A serine between an aspartate and a leucine, at the start of a helix, marks this site on a carrier domain-containing protein from Fastidiosipila sanguinis. In carrier proteins, this motif typically holds the phosphopantetheine arm.

Target sequence: MRMKNKTNKTDSDFSFADIIDIVKKSIAKVSHLKYDDISLEDNLTEKLELDSLSLIELVVDLESFFDLRIAEEDLDDVQTVEDACELIESKLRN

Starting binder sequence: SSPFSREALLNRALRILEQPVSRSRLEYYARLFRSQAERAPDEREREFYERLAEKAEEVLERRYGQ

The predicted pose of the binder on its target:
């Protein structure tokens, strides 16, 4: 079991809006992008131009924040910001 | 496969670490990837992060070492 809660936010329900907010903040953190310039429909590698180090950082950051494990096969269909959000929601629900 | 394929991510990230990356970014990556390797749940994930950490440390020493 992986315990990664650095603060006391381990048992909060995350709405989809909460997930969007956190994912956008994490993208901004690992890139030079501003939060307000990140849209759900943006492709992570094409529009947002995240390189492989930024993508690895993003996965690490999201795993830590949400206390989740994200395996390689989980990411097979992730291309946009919204795809990442939907993955997180799916893993939190089950 | 996707841009998140573990092998593709590793190979591309190793190449990026060889590009002009600031000292502070290399130090951050070395610490991050070592931490992730120590916390890895299995050997495959540990090796992934260890290789990234080793590369960052190697580049850091080569470019900014004494």
């Amino acid at each position: 079991m992986r315990m990664k809660n650095k603060t006391n936010k381990t048992d909060s329900d995350f709405s989809f809006a909460d997930i969007i907010d956190i994912v956008k903040k994490s993208i901004a953190k690992v890139s030079h992008l501003k939060y307000d310039d990140i849209s759900l429909e943006d492709n992570l590698t094409e529009k947002l131009e995240l390189d492989s180090l930024s993508l690895i950082e993003l996965v690490v950051d999201l795993e830590s924040f949400f206390d989740l494990r994200i395996a390689e096969e989980d990411l097979d269909d992730v291309q946009t910001v919204e795809d990442a959000c939907e993955l997180i929601e799916s893993k939190l629900r089950n | 496969s996707s841009p998140f394929s573990r092998e593709a991510l590793l190979n591309r990230a190793l190449r990026i670490l060889e590009q002009p990356v600031s000292r502070s970014r290399l130090e951050y990556y070395a610490r991050l990837f070592r931490s992730q390797a120590e916390r890895a749940p299995d050997e495959r994930e540990r090796e992934f992060y260890e290789r990234l950490a080793e590369k960052a440390e190697e580049v850091l020493e080569r470019r900014y070492g004494q």

All structures and binding outcomes here come from computation, and none is measured.

The serine is target S52. Nearby, target L53, L55, I56 and V60 form a hydrophobic strip flanked by the acidic D51, E57, E63 and E72. The binder, a 66-residue minibinder with three helices, is the first working design. Each variant is made from the current working design and replaces it only if it ranks higher. Mutations always refer to the binder.

## Variant 1: Y28F

Versus the working design, the Y28F variant is predicted to be an equally good binder. In helix 2, binder Y28 lies against target E57 and hydrogen-bonds to it. Phenylalanine keeps the ring contact without the bond, suggesting that the hydroxyl adds little. Y28 stays.

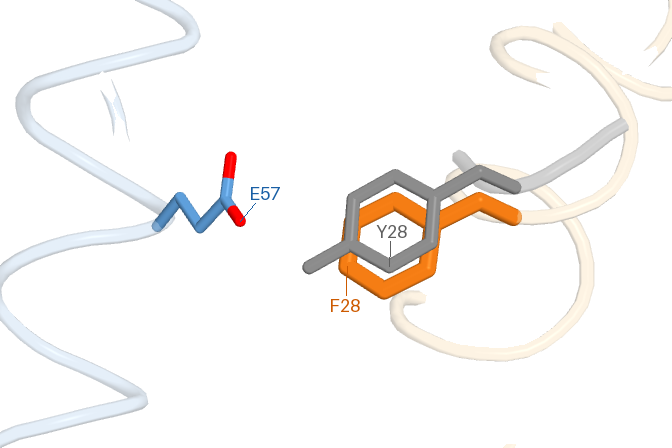
Y28F beside target E57, with the old side chain gray, the new one orange and target residues blue. Dashes in these pictures mark polar contacts in a single prediction; the text follows the consensus of the predictions, so the two can differ.

## Variant 2: I16M

For variant I16M, predicted target affinity is similar to the working design's. Both side chains reach from helix 1 to target D51, S52 and L53, so a flexible hydrophobic residue seems to serve as well as a branched one. I16 stays.

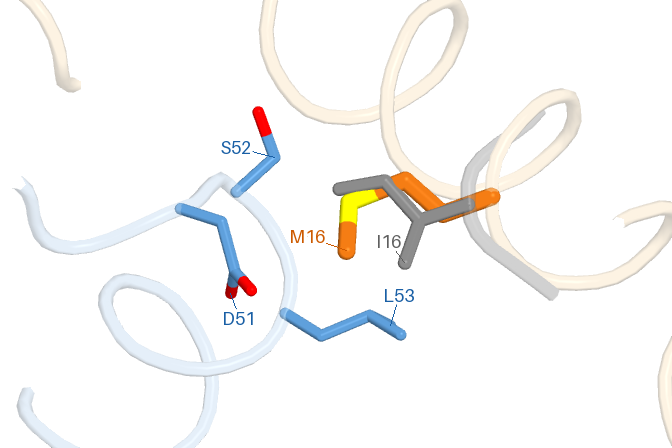
I16M with target D51, S52 and L53.

## Variant 3: Y28R

With Y28R, the binder is expected to rank below the working design. Arginine trades the ring contact and hydrogen bond for a salt bridge to target E57. Since phenylalanine is tolerated, the ring may be worth more than a charge pair, which must compete with water.

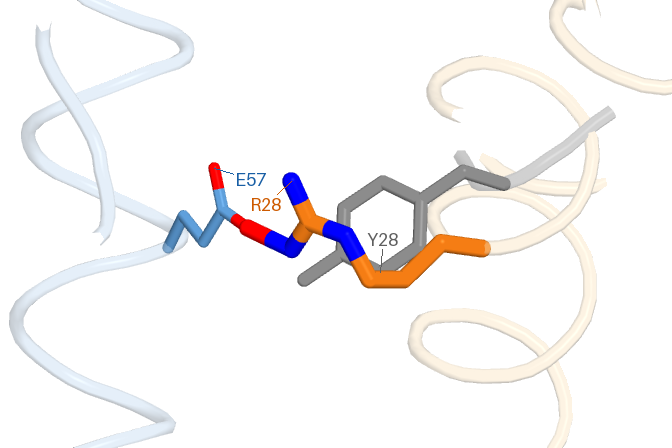
Y28R with target E57.

## Variant 4: F33Y

Versus the working design, the F33Y variant is predicted to be a far weaker binder. Binder F33 extends from helix 2 onto target L53 and I56. With tyrosine, the complex cannot be modelled reliably, perhaps because this hydrophobic patch offers the hydroxyl neither room nor a partner.

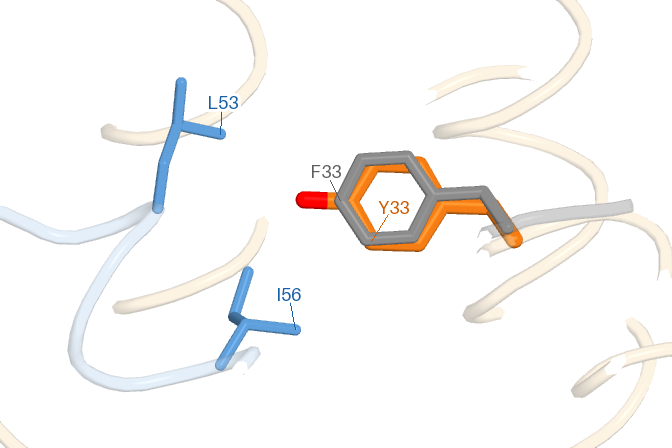
F33Y with target L53 and I56.

## Variant 5: S2D and L32V

For variant S2D/L32V, computed affinity is far lower, and the binding geometry becomes uncertain. Binder S2, in the N-terminal loop, rests against target D76, while L32 in helix 2 grazes target E57 and V60. Aspartate could repel that nearby acid and valine could weaken the helix, but the effects cannot be separated.

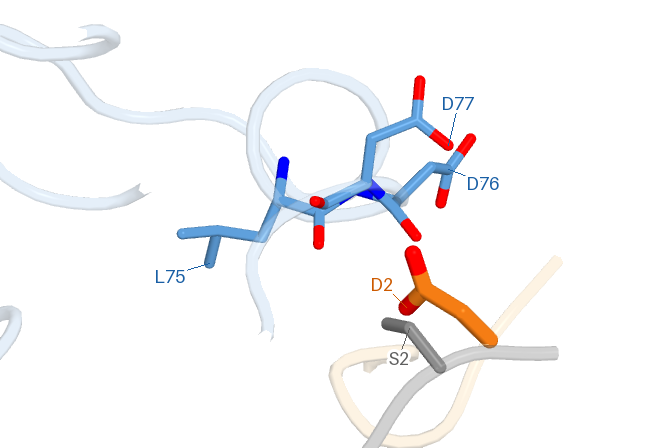
S2D near target L75, D76 and D77, with the variant laid onto the earlier design's pose.

## Variant 6: S2Q and D42E

With S2Q and D42E, the binder is expected to rank below the working design. Glutamine keeps the contact with target D76. In the loop before helix 3, the longer glutamate loses the salt bridge that binder D42 makes with target R69. That loss is a plausible cause, though not isolated.

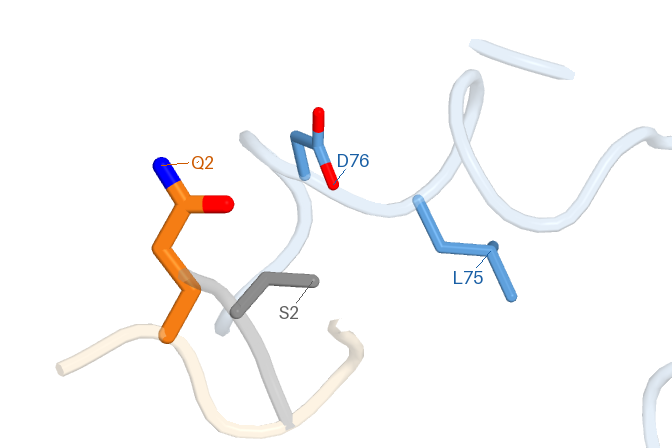
S2Q with target L75 and D76.

## Variant 7: F33V

Versus the working design, the F33V variant is predicted to bind far more weakly. No dependable placement emerges, and valine is probably too short to cover target L53 and I56. Together with F33Y, this suggests a need for both bulk and a fully nonpolar side chain.

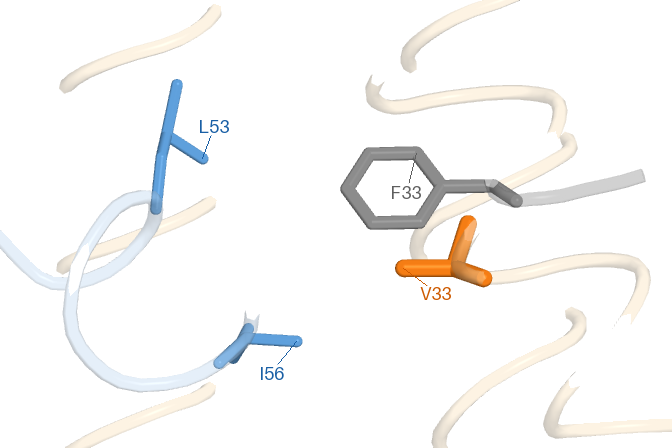
F33V with target L53 and I56.

## Variant 8: Y29S and Y49K

For variant Y29S/Y49K, modelled affinity is far lower, with no trustworthy arrangement of the complex. Binder Y29 in helix 2 contacts target L53 and E57, hydrogen-bonding to the latter, and Y49 in helix 3 covers target V60. Losing either ring could strip cover from the hydrophobic surface.

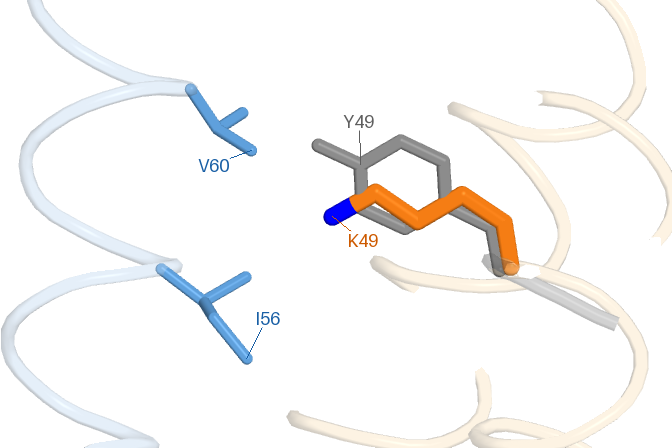
Y49K near target I56 and V60, with the variant laid onto the earlier design's pose.

## Variant 9: R12G

With R12G, the binder is expected to rank above the working design. Position 12 in helix 1 only brushes target S52 before and after, so contacts do not explain the gain. Removing a long side chain may ease crowding near the serine. R12G enters the working design.

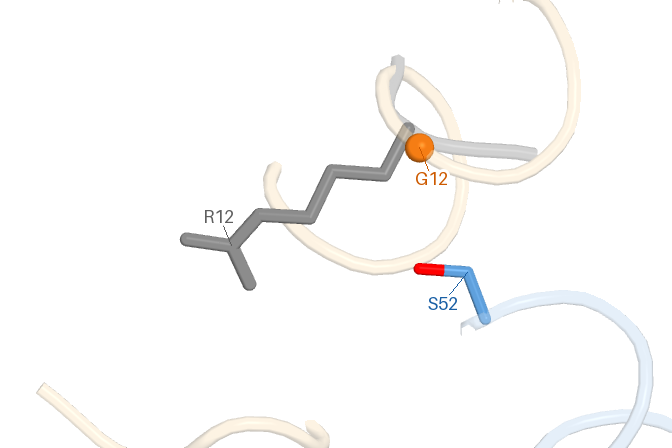
R12G with target S52.

## Variant 10: P3R and Y28R

Versus the working design, the P3R/Y28R variant is predicted to be the weaker binder. At the start of helix 1, proline's contact with target T45 gives way to a glancing one with target E46. Binder R28 forms a salt bridge with target E57, which Y28 now only skims, and binder Y29 loses its hydrogen bond there. Y28R's earlier penalty could account for the result.

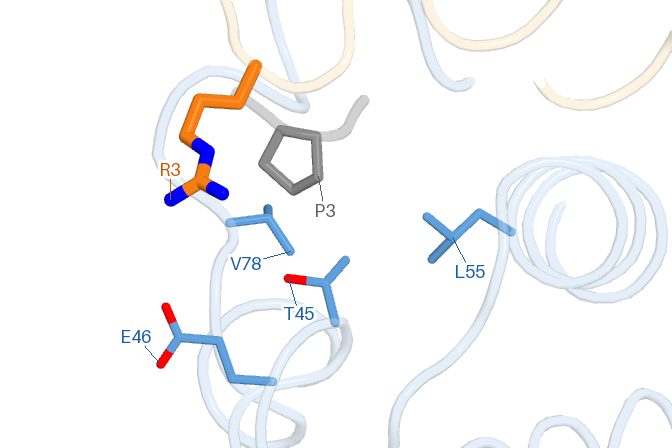
P3R with target T45, E46, L55 and V78.

## Variant 11: R6K and L32F

For variant R6K/L32F, predicted affinity is about level with the working design's. In helix 1, lysine preserves arginine's contact and backbone hydrogen bond with target E72. Binder F32 touches target E57 as well as V60, and Y28 regains its hydrogen bond. However, binder F33 leaves target I56 and Y49 leaves target V60, so gains and losses may cancel. Neither mutation is kept.

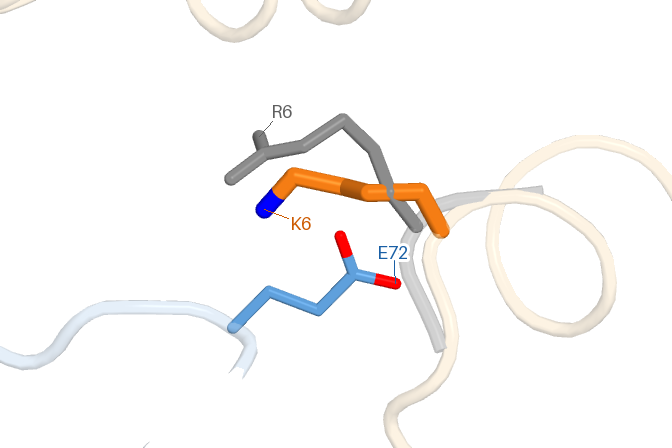
R6K with target E72.

## Variant 12: G12H

With G12H, the binder is expected to rank below the working design. Histidine presses against target S52 and hydrogen-bonds to it, while binder Y28 gains contact with target E57 and Y29 loses some. Glycine outranks both arginine and histidine, suggesting that space here matters more than an added bond.

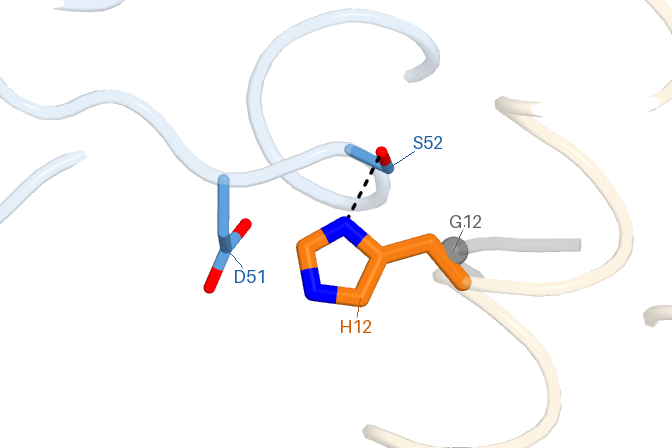
G12H with target D51 and S52.

## Variant 13: S5F and P20M

Versus the working design, the S5F/P20M variant is predicted to be the stronger binder. In helix 1, serine's faint contact with target E72 becomes phenylalanine's faint contact with target L75. In the following loop, methionine just reaches target L53, where proline has no lasting contact. Binder Y28 also recovers its hydrogen bond to target E57. Extra hydrophobic cover may help, though neither mutation can be credited alone. Both enter the working design.

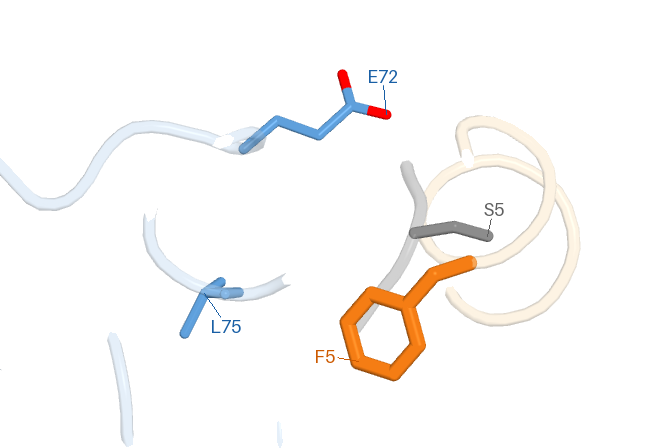
S5F with target E72 and L75.

## Variant 14: I16M

For variant I16M, computed affinity is similar to that of the updated working design. Methionine keeps isoleucine's contacts with target D51 and L53, although binder A13 slips off target S52. The position again appears to accept either residue, and I16 stays.

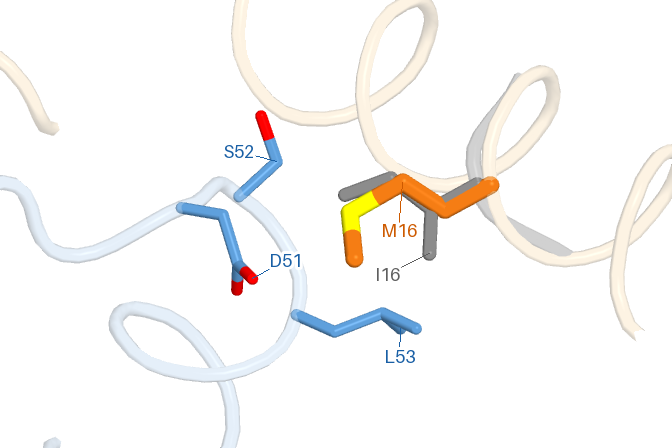
I16M with target D51, S52 and L53.

## Variant 15: R6A and I16M

With R6A and I16M, the binder is expected to rank below the working design. Position 6 still touches target E72, and position 16 still touches target D51 and L53. Because I16M alone is neutral, suspicion falls on R6A.

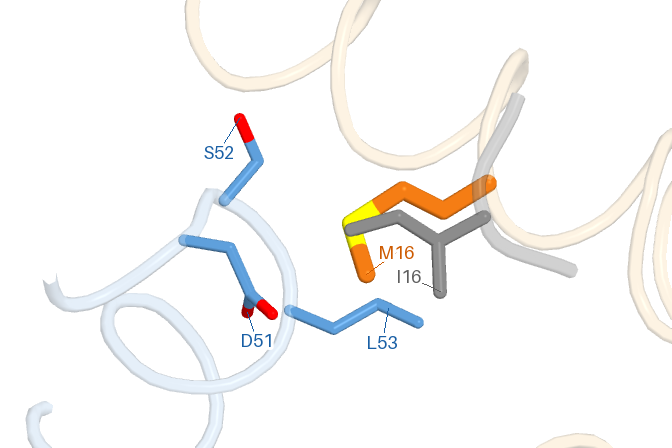
I16M with target D51, S52 and L53.

## Variant 16: F4S

Versus the working design, the F4S variant is predicted to be the weaker binder. Binder F4, early in helix 1, starts out among target L44, L55, V59, L75 and V78 but by now has no consistent contact. Serine hydrogen-bonds to target E72, and the binder shifts position. The ring may help set the helix's orientation, though contacts leave this unclear.

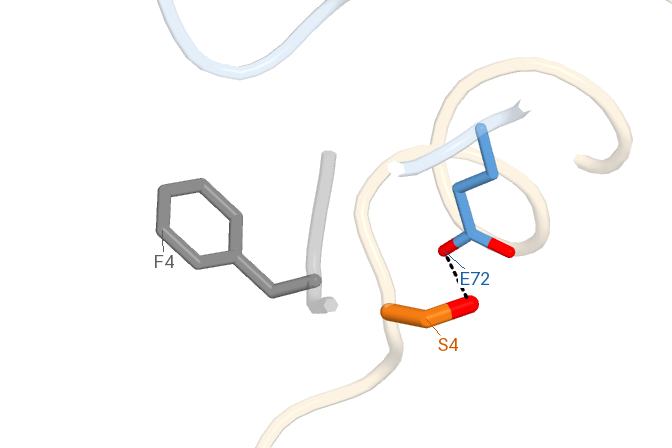
F4S with target E72.

## Variant 17: R6A

For variant R6A, predicted affinity is lower than the working design's. Alanine still touches target E72, so no lost contact explains the drop. Since lysine is tolerated alongside L32F, length or positive charge near this acid may be what counts.

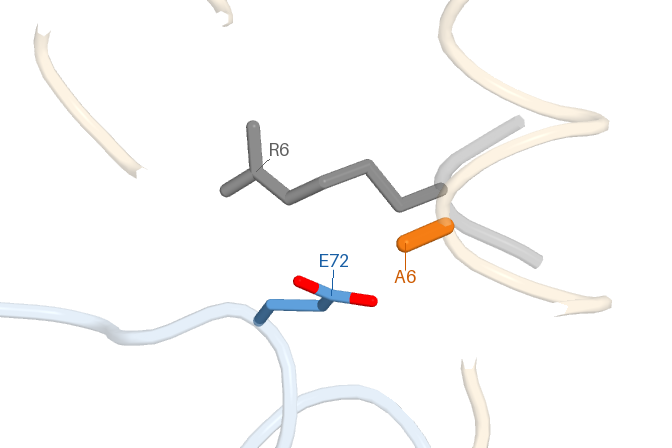
R6A with target E72.

## Variant 18: R6A and L32M

With R6A and L32M, the binder is expected to rank below the working design. Alanine remains against target E72, and methionine settles onto target V60, which leucine only grazes. That closer contact apparently cannot offset R6A.

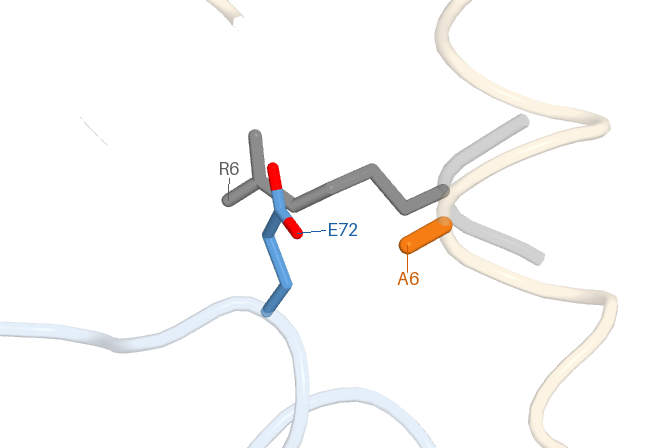
R6A with target E72.

## Variant 19: M20N and Y29V

Versus the working design, the M20N/Y29V variant is predicted to bind far more weakly, and its placement is unreliable. Asparagine puts a polar group where methionine skims target L53, while valine removes the ring that contacts target L53 and hydrogen-bonds to target E57. Both variants lacking Y29 fall sharply, but each carries another mutation.

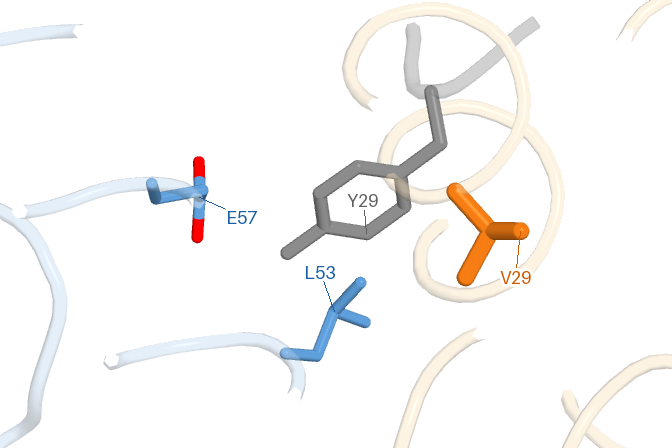
Y29V near target L53 and E57, with the variant laid onto the earlier design's pose.

## The final design

The best design is variant 13, carrying S5F, R12G and P20M. Its predicted binding is far better than the starting design's, and its interface is modelled with confidence.

Final binder sequence: SSPFFREALLNGALRILEQMVSRSRLEYYARLFRSQAERAPDEREREFYERLAEKAEEVLERRYGQ

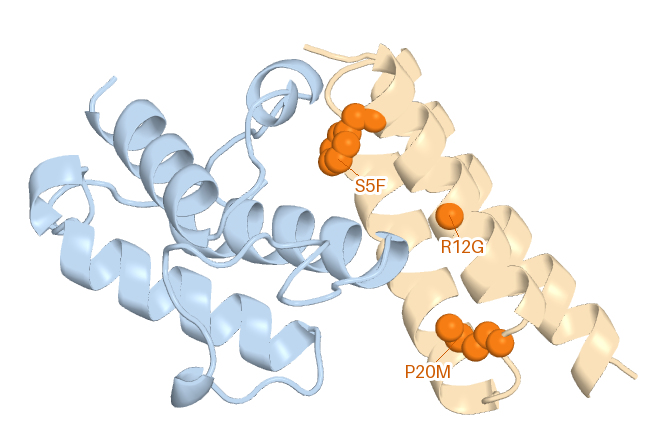
The whole final complex, with the target pale blue, the binder pale orange and side chains that differ from the start as orange spheres.

The predictions favor nonpolar cover over target L53, L55, I56 and V60, supplied by binder L9, A13, I16, Y29, F33, F48, Y49 and L52. The clearest requirement is phenylalanine at binder position 33. Tyrosine at 29 looks worth preserving, while 16 accepts isoleucine or methionine. Hydrophobic residues at 5 and 20 are favored as a pair, and phenylalanine is preferred over serine at 4.

Around that core, the models favor glycine at binder position 12 beside target S52, an aromatic ring at 28 beside target E57, and a long basic residue at 6 near target E72. Binder D42 and E45 pair with target R69, and binder R44 with target E72, though none is varied alone.

The predictions argue against shrinking F33 or giving it a hydroxyl, crowding target S52, and trading a ring for a polar contact, as in Y28R and F4S. A new hydrogen bond or salt bridge does not by itself improve predicted binding to this target.